# Side-chain swaps in a minibinder against a hotdog fold thioesterase

The target is a hotdog fold thioesterase from Rhodospirillales.

Target sequence: MSETTSATNEAQRVAAWMVERDRLVQSLGITLDNIGDGFATARMRVNETMLNSFAMGHGGALFAVADAAFSYACNAGNRKSVAVHCTIDYLAATEEGDRLTAIAQLTARTGRNAIFDVPVTNEQGVTVVLFRGVARQIGGSVLPECGEK

Starting minibinder sequence: SEERRRRLKEQLRRAIEEHQEVSSDPRNRELYRKAKKGELTKAEEKEFKRFGRRGQELLDRIDELMQEINAA

Structure prediction before any mutation:
């Protein structure tokens, strides 16, 4: 039986390894889909624990789904990376039950630094957040030093 | 292949741009504000649903492109 080894398999292995250890992503019910080098989709349903004092989706929760898409997209190449700068604009209120989709895409890379844009949209197709993150490779791999197998 | 992945990534970039154009369209945002207040006319409801369908079609295309890139 031939082993399938590719950049795609590695990105999926990286994502699985990270999700298993990512308590915040787990606790918020954030799911990661279609992760590859330079892109990722994250989804989250706004639940009752994510509401602010006005019963609207909490800005911190919205940051978390955007940050997840960003974090997984920048690490998908298995070169350990961390966020060094993020900006976020909140463009529309959200409410309990909203299904949010965050789409991270690499827009610029120079050396160890990479910039990602991450729009977040609701199920009506309206952008509720614009997020931009800058990631820096800090050396080493995300996956343990077991190689490809 | 490398060439196929590069071509697909360019298509993905374009699809995301198109999705952002729909989701940030000033008319779409105005209709969304009206919808939240219950102020859409019947014609405006139809218009707002067209924006929603177009947005969803682009999201589906983005998902397909990402899956194709990952399979390439």
């Amino acid at each position: 039986m031939s082993e399938t080894t590719s950049a795609t398999n590695e990105a999926q292995r990286v994502a699985a390894w990270m999700v298993e250890r990512d308590r915040l992503v787990q606790s918020l019910g954030i799911t990661l889909d279609n992760i590859g080098d330079g892109f990722a989709t994250a989804r989250m349903r706004v639940n009752e624990t994510m509401l602010n004092s006005f019963a609207m989706g909490h800005g911190g929760a919205l940051f978390a789904v955007a940050d997840a898409a960003f974090s997984y997209a920048c690490n998908a190449g298995n070169r350990k990376s961390v966020a060094v700068h993020c900006t976020i604009d909140y463009l529309a209120a959200t409410e309990e039950g909203d299904r949010l989709t965050a789409i991270a895409q690499l827009t610029a890379r120079t050396g160890r630094n990479a910039i990602f844009d991450v729009p977040v949209t609701n199920e009506q197709g309206v952008t509720v957040v614009l997020f931009r993150g800058v990631a820096r490779q800090i050396g080493g791999s995300v996956l343990p030093e077991c190689g490809e197998k | 292949s490398e060439e196929r992945r590069r071509r697909l990534k360019e298509q993905l970039r374009r699809a995301i741009e198109e999705h952002q154009e729909v989701s940030s369209d000033p008319r779409n945002r105005e209709l969304y504000r009206k919808a939240k207040k219950g102020e859409l006319t019947k014609a405006e409801e139809k218009e707002f649903k067209r924006f929603g369908r177009r947005g969803q079609e682009l999201l589906d295309r983005i998902d397909e492109l990402m899956q194709e890139i990952n399979a390439a």

All structures and changes in binding described here are computed predictions, and none has been checked by experiment.

## 1. N70R

Binder Asn70, near the end of helix 3, packs against target Thr8 and Phe39. It also hydrogen bonds to the target's Ile35 backbone and, through its own backbone, to Thr8. With N70R the design ranks far lower, and the starting design remains the parent sequence. No reliable bound arrangement emerges, perhaps because the long, charged arginine cannot fit where a compact amide both packs and bonds.

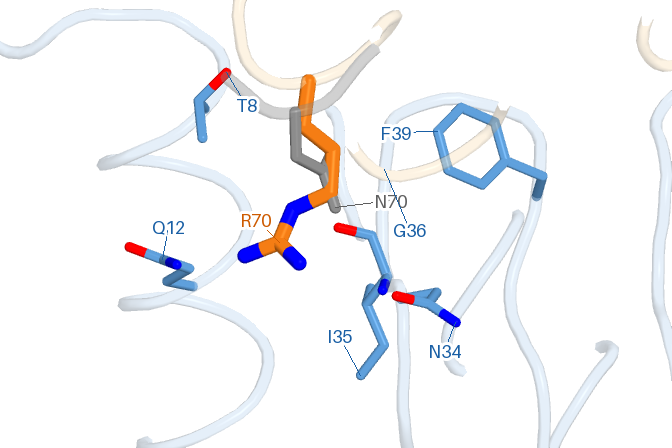
N70R near target Thr8, Ile35 and Phe39, with the old side chain gray, the new one orange and target residues blue. Each close-up shows one of several predicted models, with close polar atoms joined by dashes; the text goes by what most predictions agree on, which may be fewer bonds.

## 2. H19Y

In helix 1, binder His19 rests against target Thr121. Predicted binding is improved by H19Y, which enters the parent sequence. Tyrosine keeps that contact, adds a hydrogen bond to Thr121 and reaches target Ile103. Its larger ring and hydroxyl probably suit a strand surface that mixes nonpolar and polar groups.

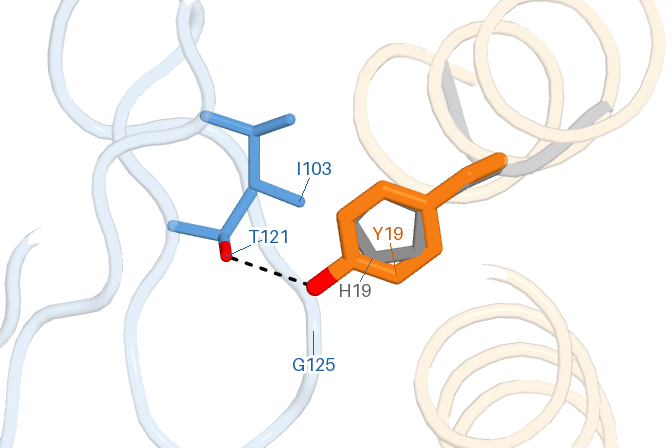
H19Y with target Ile103, Thr121 and Gly125.

## 3. D63L

Binder Asp63, in helix 3, only grazes target Asn34 in the current model. D63L leaves the ranking about level and is not kept. Leucine packs against target Thr41, apparently exchanging one minor contact for another.

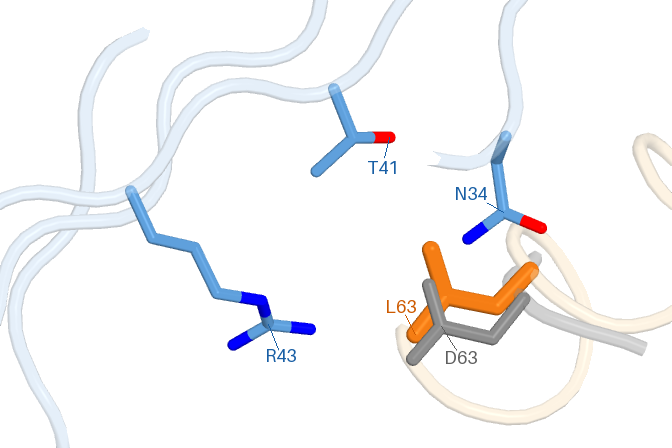
D63L with target Asn34, Thr41 and Arg43.

## 4. L12G

This swap removes the helix 1 side chain of binder Leu12, which lies against target Phe39. The design ranks far lower and is dropped. It cannot be placed on the target with confidence. Glycine likely leaves a gap beside the aromatic ring and may also destabilize the helix.

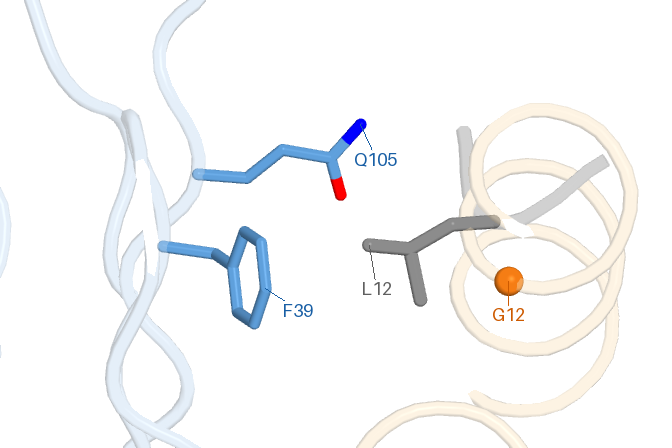
L12G with target Phe39 and Gln105.

## 5. I16L and S23F

Both swaps fall in helix 1. Binder Ile16 packs against target Ile103 and Gln105, while binder Ser23 touches target Val126 and Thr127 and bonds to Thr127 through side chain and backbone. Predicted binding is sharply reduced, so neither swap is retained. The model finds no dependable binding position. Phenylalanine could crowd the close approach to Thr127, but this step cannot separate its effect from that of leucine.

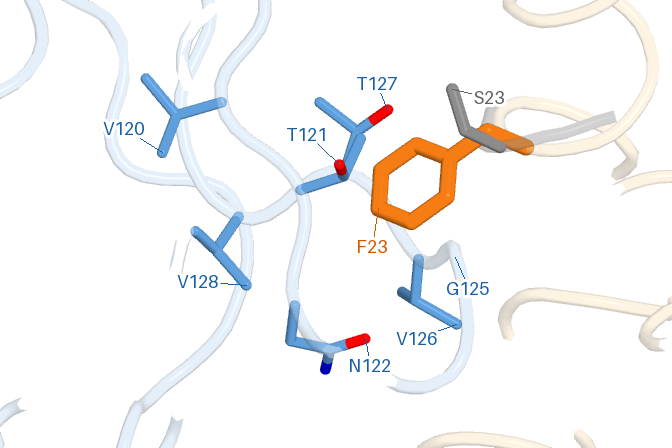
S23F, laid onto the earlier design's pose, near target Thr121, Val126 and Thr127.

## 6. F48K

Binder Phe48, in helix 3, leans on Gln124 in a target loop. F48K ranks higher and is carried forward. Lysine hydrogen bonds to Gln124, and a flexible polar side chain may be a reasonable partner for this amide, although the bond need not be the cause of the gain.

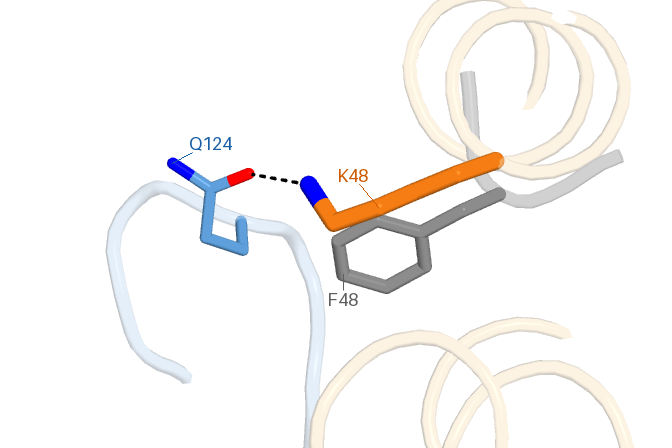
F48K with target Gln124.

## 7. S23H

This step changes only binder Ser23, which touches target Val126 and hydrogen bonds to Thr127. The ranking falls steeply, and serine stays. As in step 5, a ring at this position comes with no credible bound structure, suggesting that the backbones approach too closely for a bulky side chain.

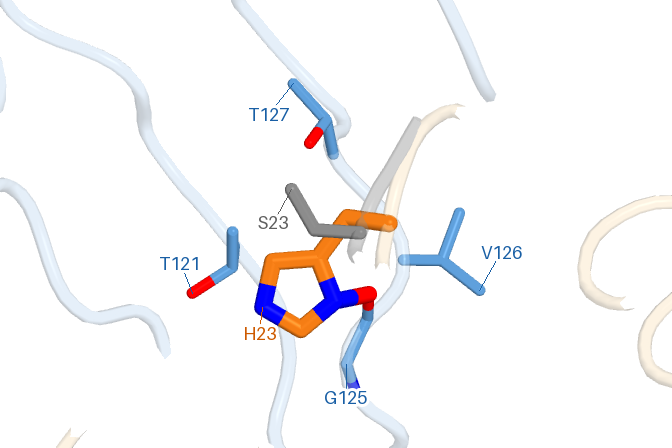
S23H with target Thr121, Gly125, Val126 and Thr127.

## 8. M66Q

In helix 3, binder Met66 nestles against target Asn34 and Phe39. M66Q greatly reduces predicted binding and is discarded. The variant's placement on the target is uncertain. Glutamine is similar in length to methionine, so the likely problem is a polar amide where Phe39 favors nonpolar packing.

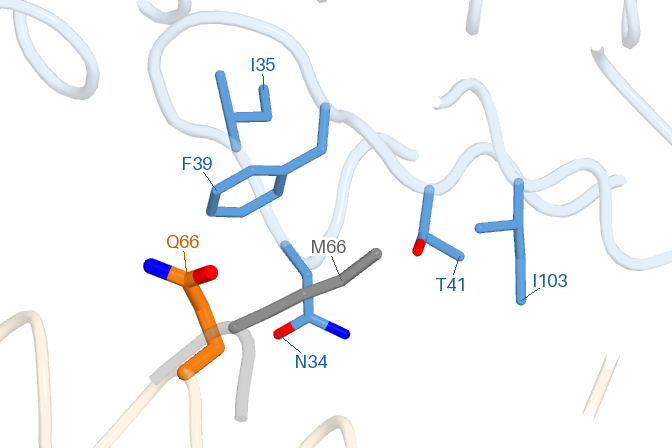
M66Q with target Asn34, Phe39, Thr41 and Ile103.

## 9. R29Y and G52Q

Binder Arg29, in helix 2, packs against target Leu91 and bonds to the backbone of target Thr127. Binder Gly52, in helix 3, has no persistent target contact. Together the swaps rank higher, and both join the parent sequence.

Tyr29 keeps the Thr127 bond and packs against target Val126, while Gln52 bonds to target Gln124. Binder Asn28 gains a bond to the target's Gly125 backbone, and binder Ser23 loses one of its backbone bonds to Thr127. Better coverage of this loop may explain the gain, but neither swap can be credited alone.

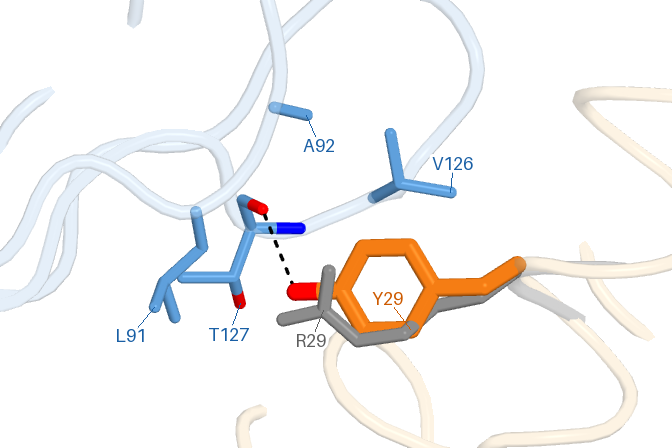
R29Y with target Leu91, Ala92, Val126 and Thr127.

## 10. K48M

Binder Lys48 hydrogen bonds to target Gln124. With K48M, predicted binding is essentially unchanged, and lysine is retained. Methionine makes no lasting target contact. The bonds from binder Asn28 and Gln52 also disappear, while the lost Ser23 backbone bond returns. The bonds to Gln124 therefore seem dispensable here.

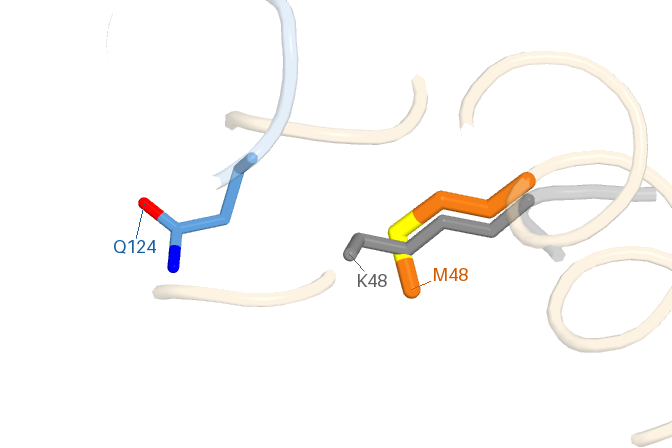
K48M with target Gln124.

## 11. K9R

Binder Lys9, in helix 1, bonds to the backbone of target Asp37. K9R ranks about the same and is not adopted. Arginine preserves the bond, and binder Arg13 gains a backbone hydrogen bond with target Gln105. Either long, basic donor appears adequate at position 9.

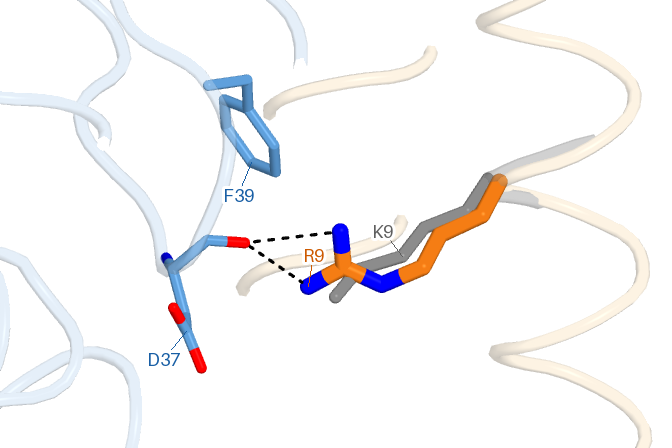
K9R with target Asp37 and Phe39.

## 12. Y32F

In helix 2, binder Tyr32 bonds to target Asn122 and packs against Gln124 and Val126. Y32F makes little difference to predicted binding, so the parent sequence stands. Phenylalanine loses the bond but keeps the packing, and binder Tyr29 now also packs against target Thr127. The hydroxyl apparently contributes little.

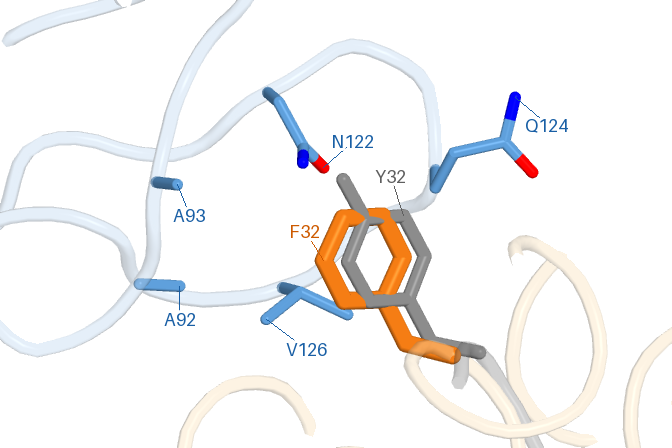
Y32F with target Asn122, Gln124 and Val126.

## 13. K48F and E57R

These helix 3 swaps replace binder Lys48, bonded to target Gln124, and binder Glu57, which has no regular target contact. The ranking holds about even, and neither is kept. Phe48 only brushes Gln124, and Arg57 stays clear of the target. Reversing step 6 thus carries no evident cost in this setting. Gln52 or Arg57 might compensate, but the contacts do not settle the question.

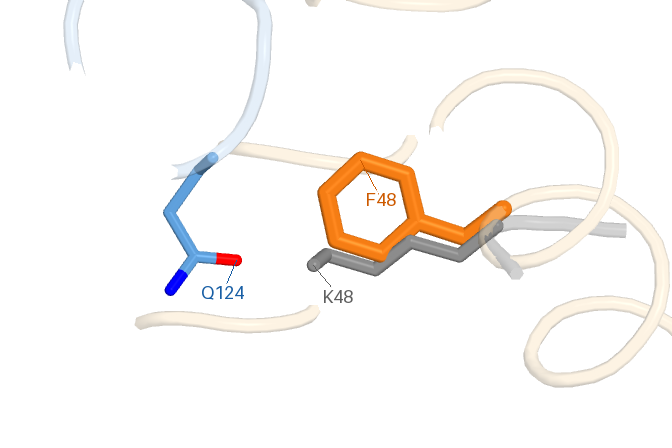
K48F with target Gln124.

## 14. A71S

Binder Ala71, at the end of helix 3, has only glancing contact with target Thr5 and Thr8. Predicted binding is about the same with A71S, which is set aside. Serine skims target Thr4, and binder Tyr29 adds packing against target Thr127. Position 71 is probably too peripheral for a hydroxyl to matter.

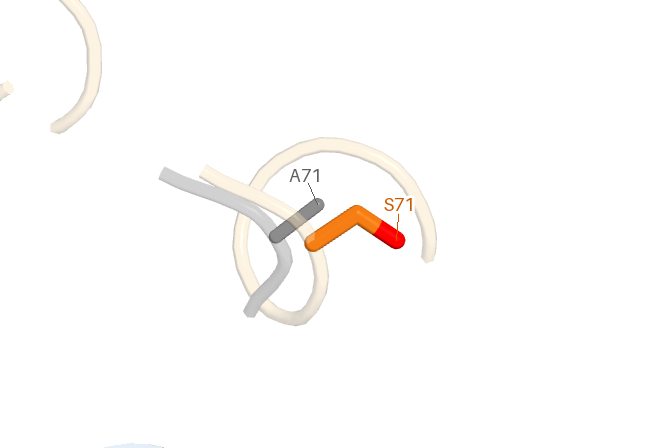
A71S, with no target residue near enough to draw.

## 15. I16Y

Binder Ile16 sits on the target strand carrying Ile103 and Gln105. I16Y ranks lower, so isoleucine remains. Tyrosine keeps that packing, extends it to target Pro119 and bonds to the target backbone at Ile103 and Asp117. Binder Leu12 also reaches target Gln105. These added contacts do not explain the decline, though accommodating the ring or burying its hydroxyl may carry a cost.

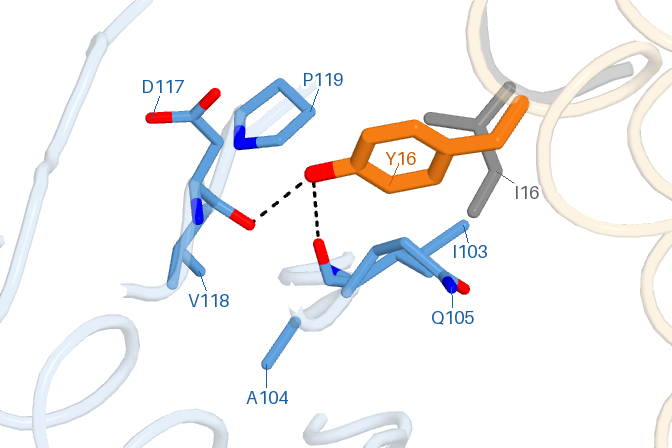
I16Y with target Ile103, Gln105, Asp117 and Pro119.

## 16. A71T

This swap again replaces binder Ala71, at the fringe of target Thr5 and Thr8. A71T ranks level with the parent sequence and is not taken up. Threonine scarcely reaches target Glu3, and binder Tyr29 again packs against target Thr127. As with serine, the position seems to contribute little.

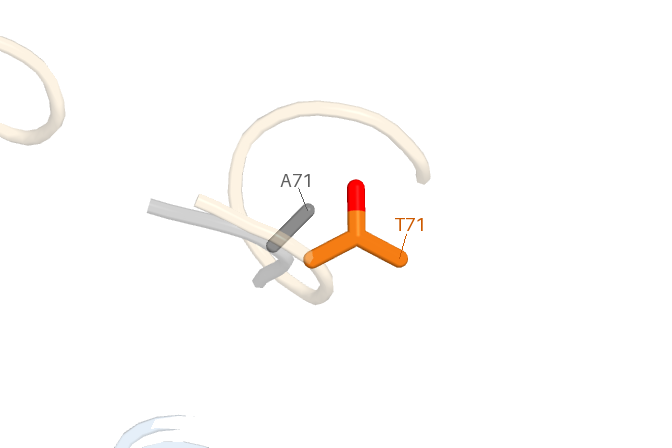
A71T, with no target residue within drawing range.

## 17. Q67M

Binder Gln67, in helix 3, makes marginal contact with target Asn34. Q67M leaves predicted binding effectively unchanged, and glutamine stays. Methionine is equally marginal and likely finds little surface to bury. Packing of binder Tyr29 against target Thr127 recurs, again without evident benefit.

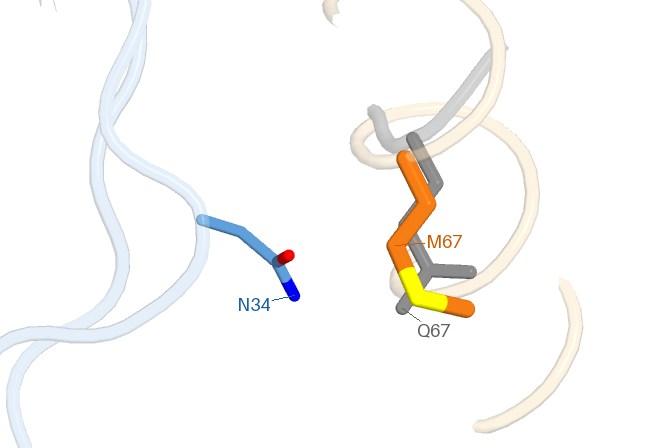
Q67M with target Asn34.

## The resulting design

The best design is the parent sequence from step 9, carrying H19Y, R29Y, F48K and G52Q. It ranks far higher than the start, and its interface is predicted with confidence.

Final sequence: SEERRRRLKEQLRRAIEEYQEVSSDPRNYELYRKAKKGELTKAEEKEKKRFQRRGQELLDRIDELMQEINAA

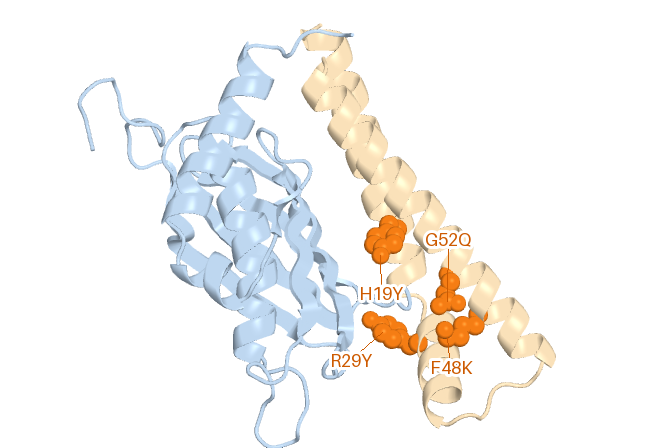
The whole final complex, with the target pale blue, the binder pale orange and side chains that differ from the start as orange spheres.

## What the predictions favor

The predictions favor nonpolar packing around target Phe39, supplied by binder Leu12, Met66 and the untested Ile69, with a compact Asn70 bonding nearby. Along the target's strands, they favor binder Ile16 over tyrosine against Ile103 and Gln105, and binder Tyr19 over histidine against Thr121.

At the target loop from Gln124 to Thr127, the preferred design has a small Ser23, an aromatic ring at position 32, and Tyr29 together with Gln52. Binder Lys48 is a reasonable choice, though its advantage depends on context. Binder positions 9, 63, 67 and 71 tolerate the swaps tried without gaining from them.

The changes to avoid in the binder are glycine at 12, a polar amide at 66, arginine at 70, bulky rings at 23 and tyrosine at 16. Extra contacts alone do not ensure better predicted binding.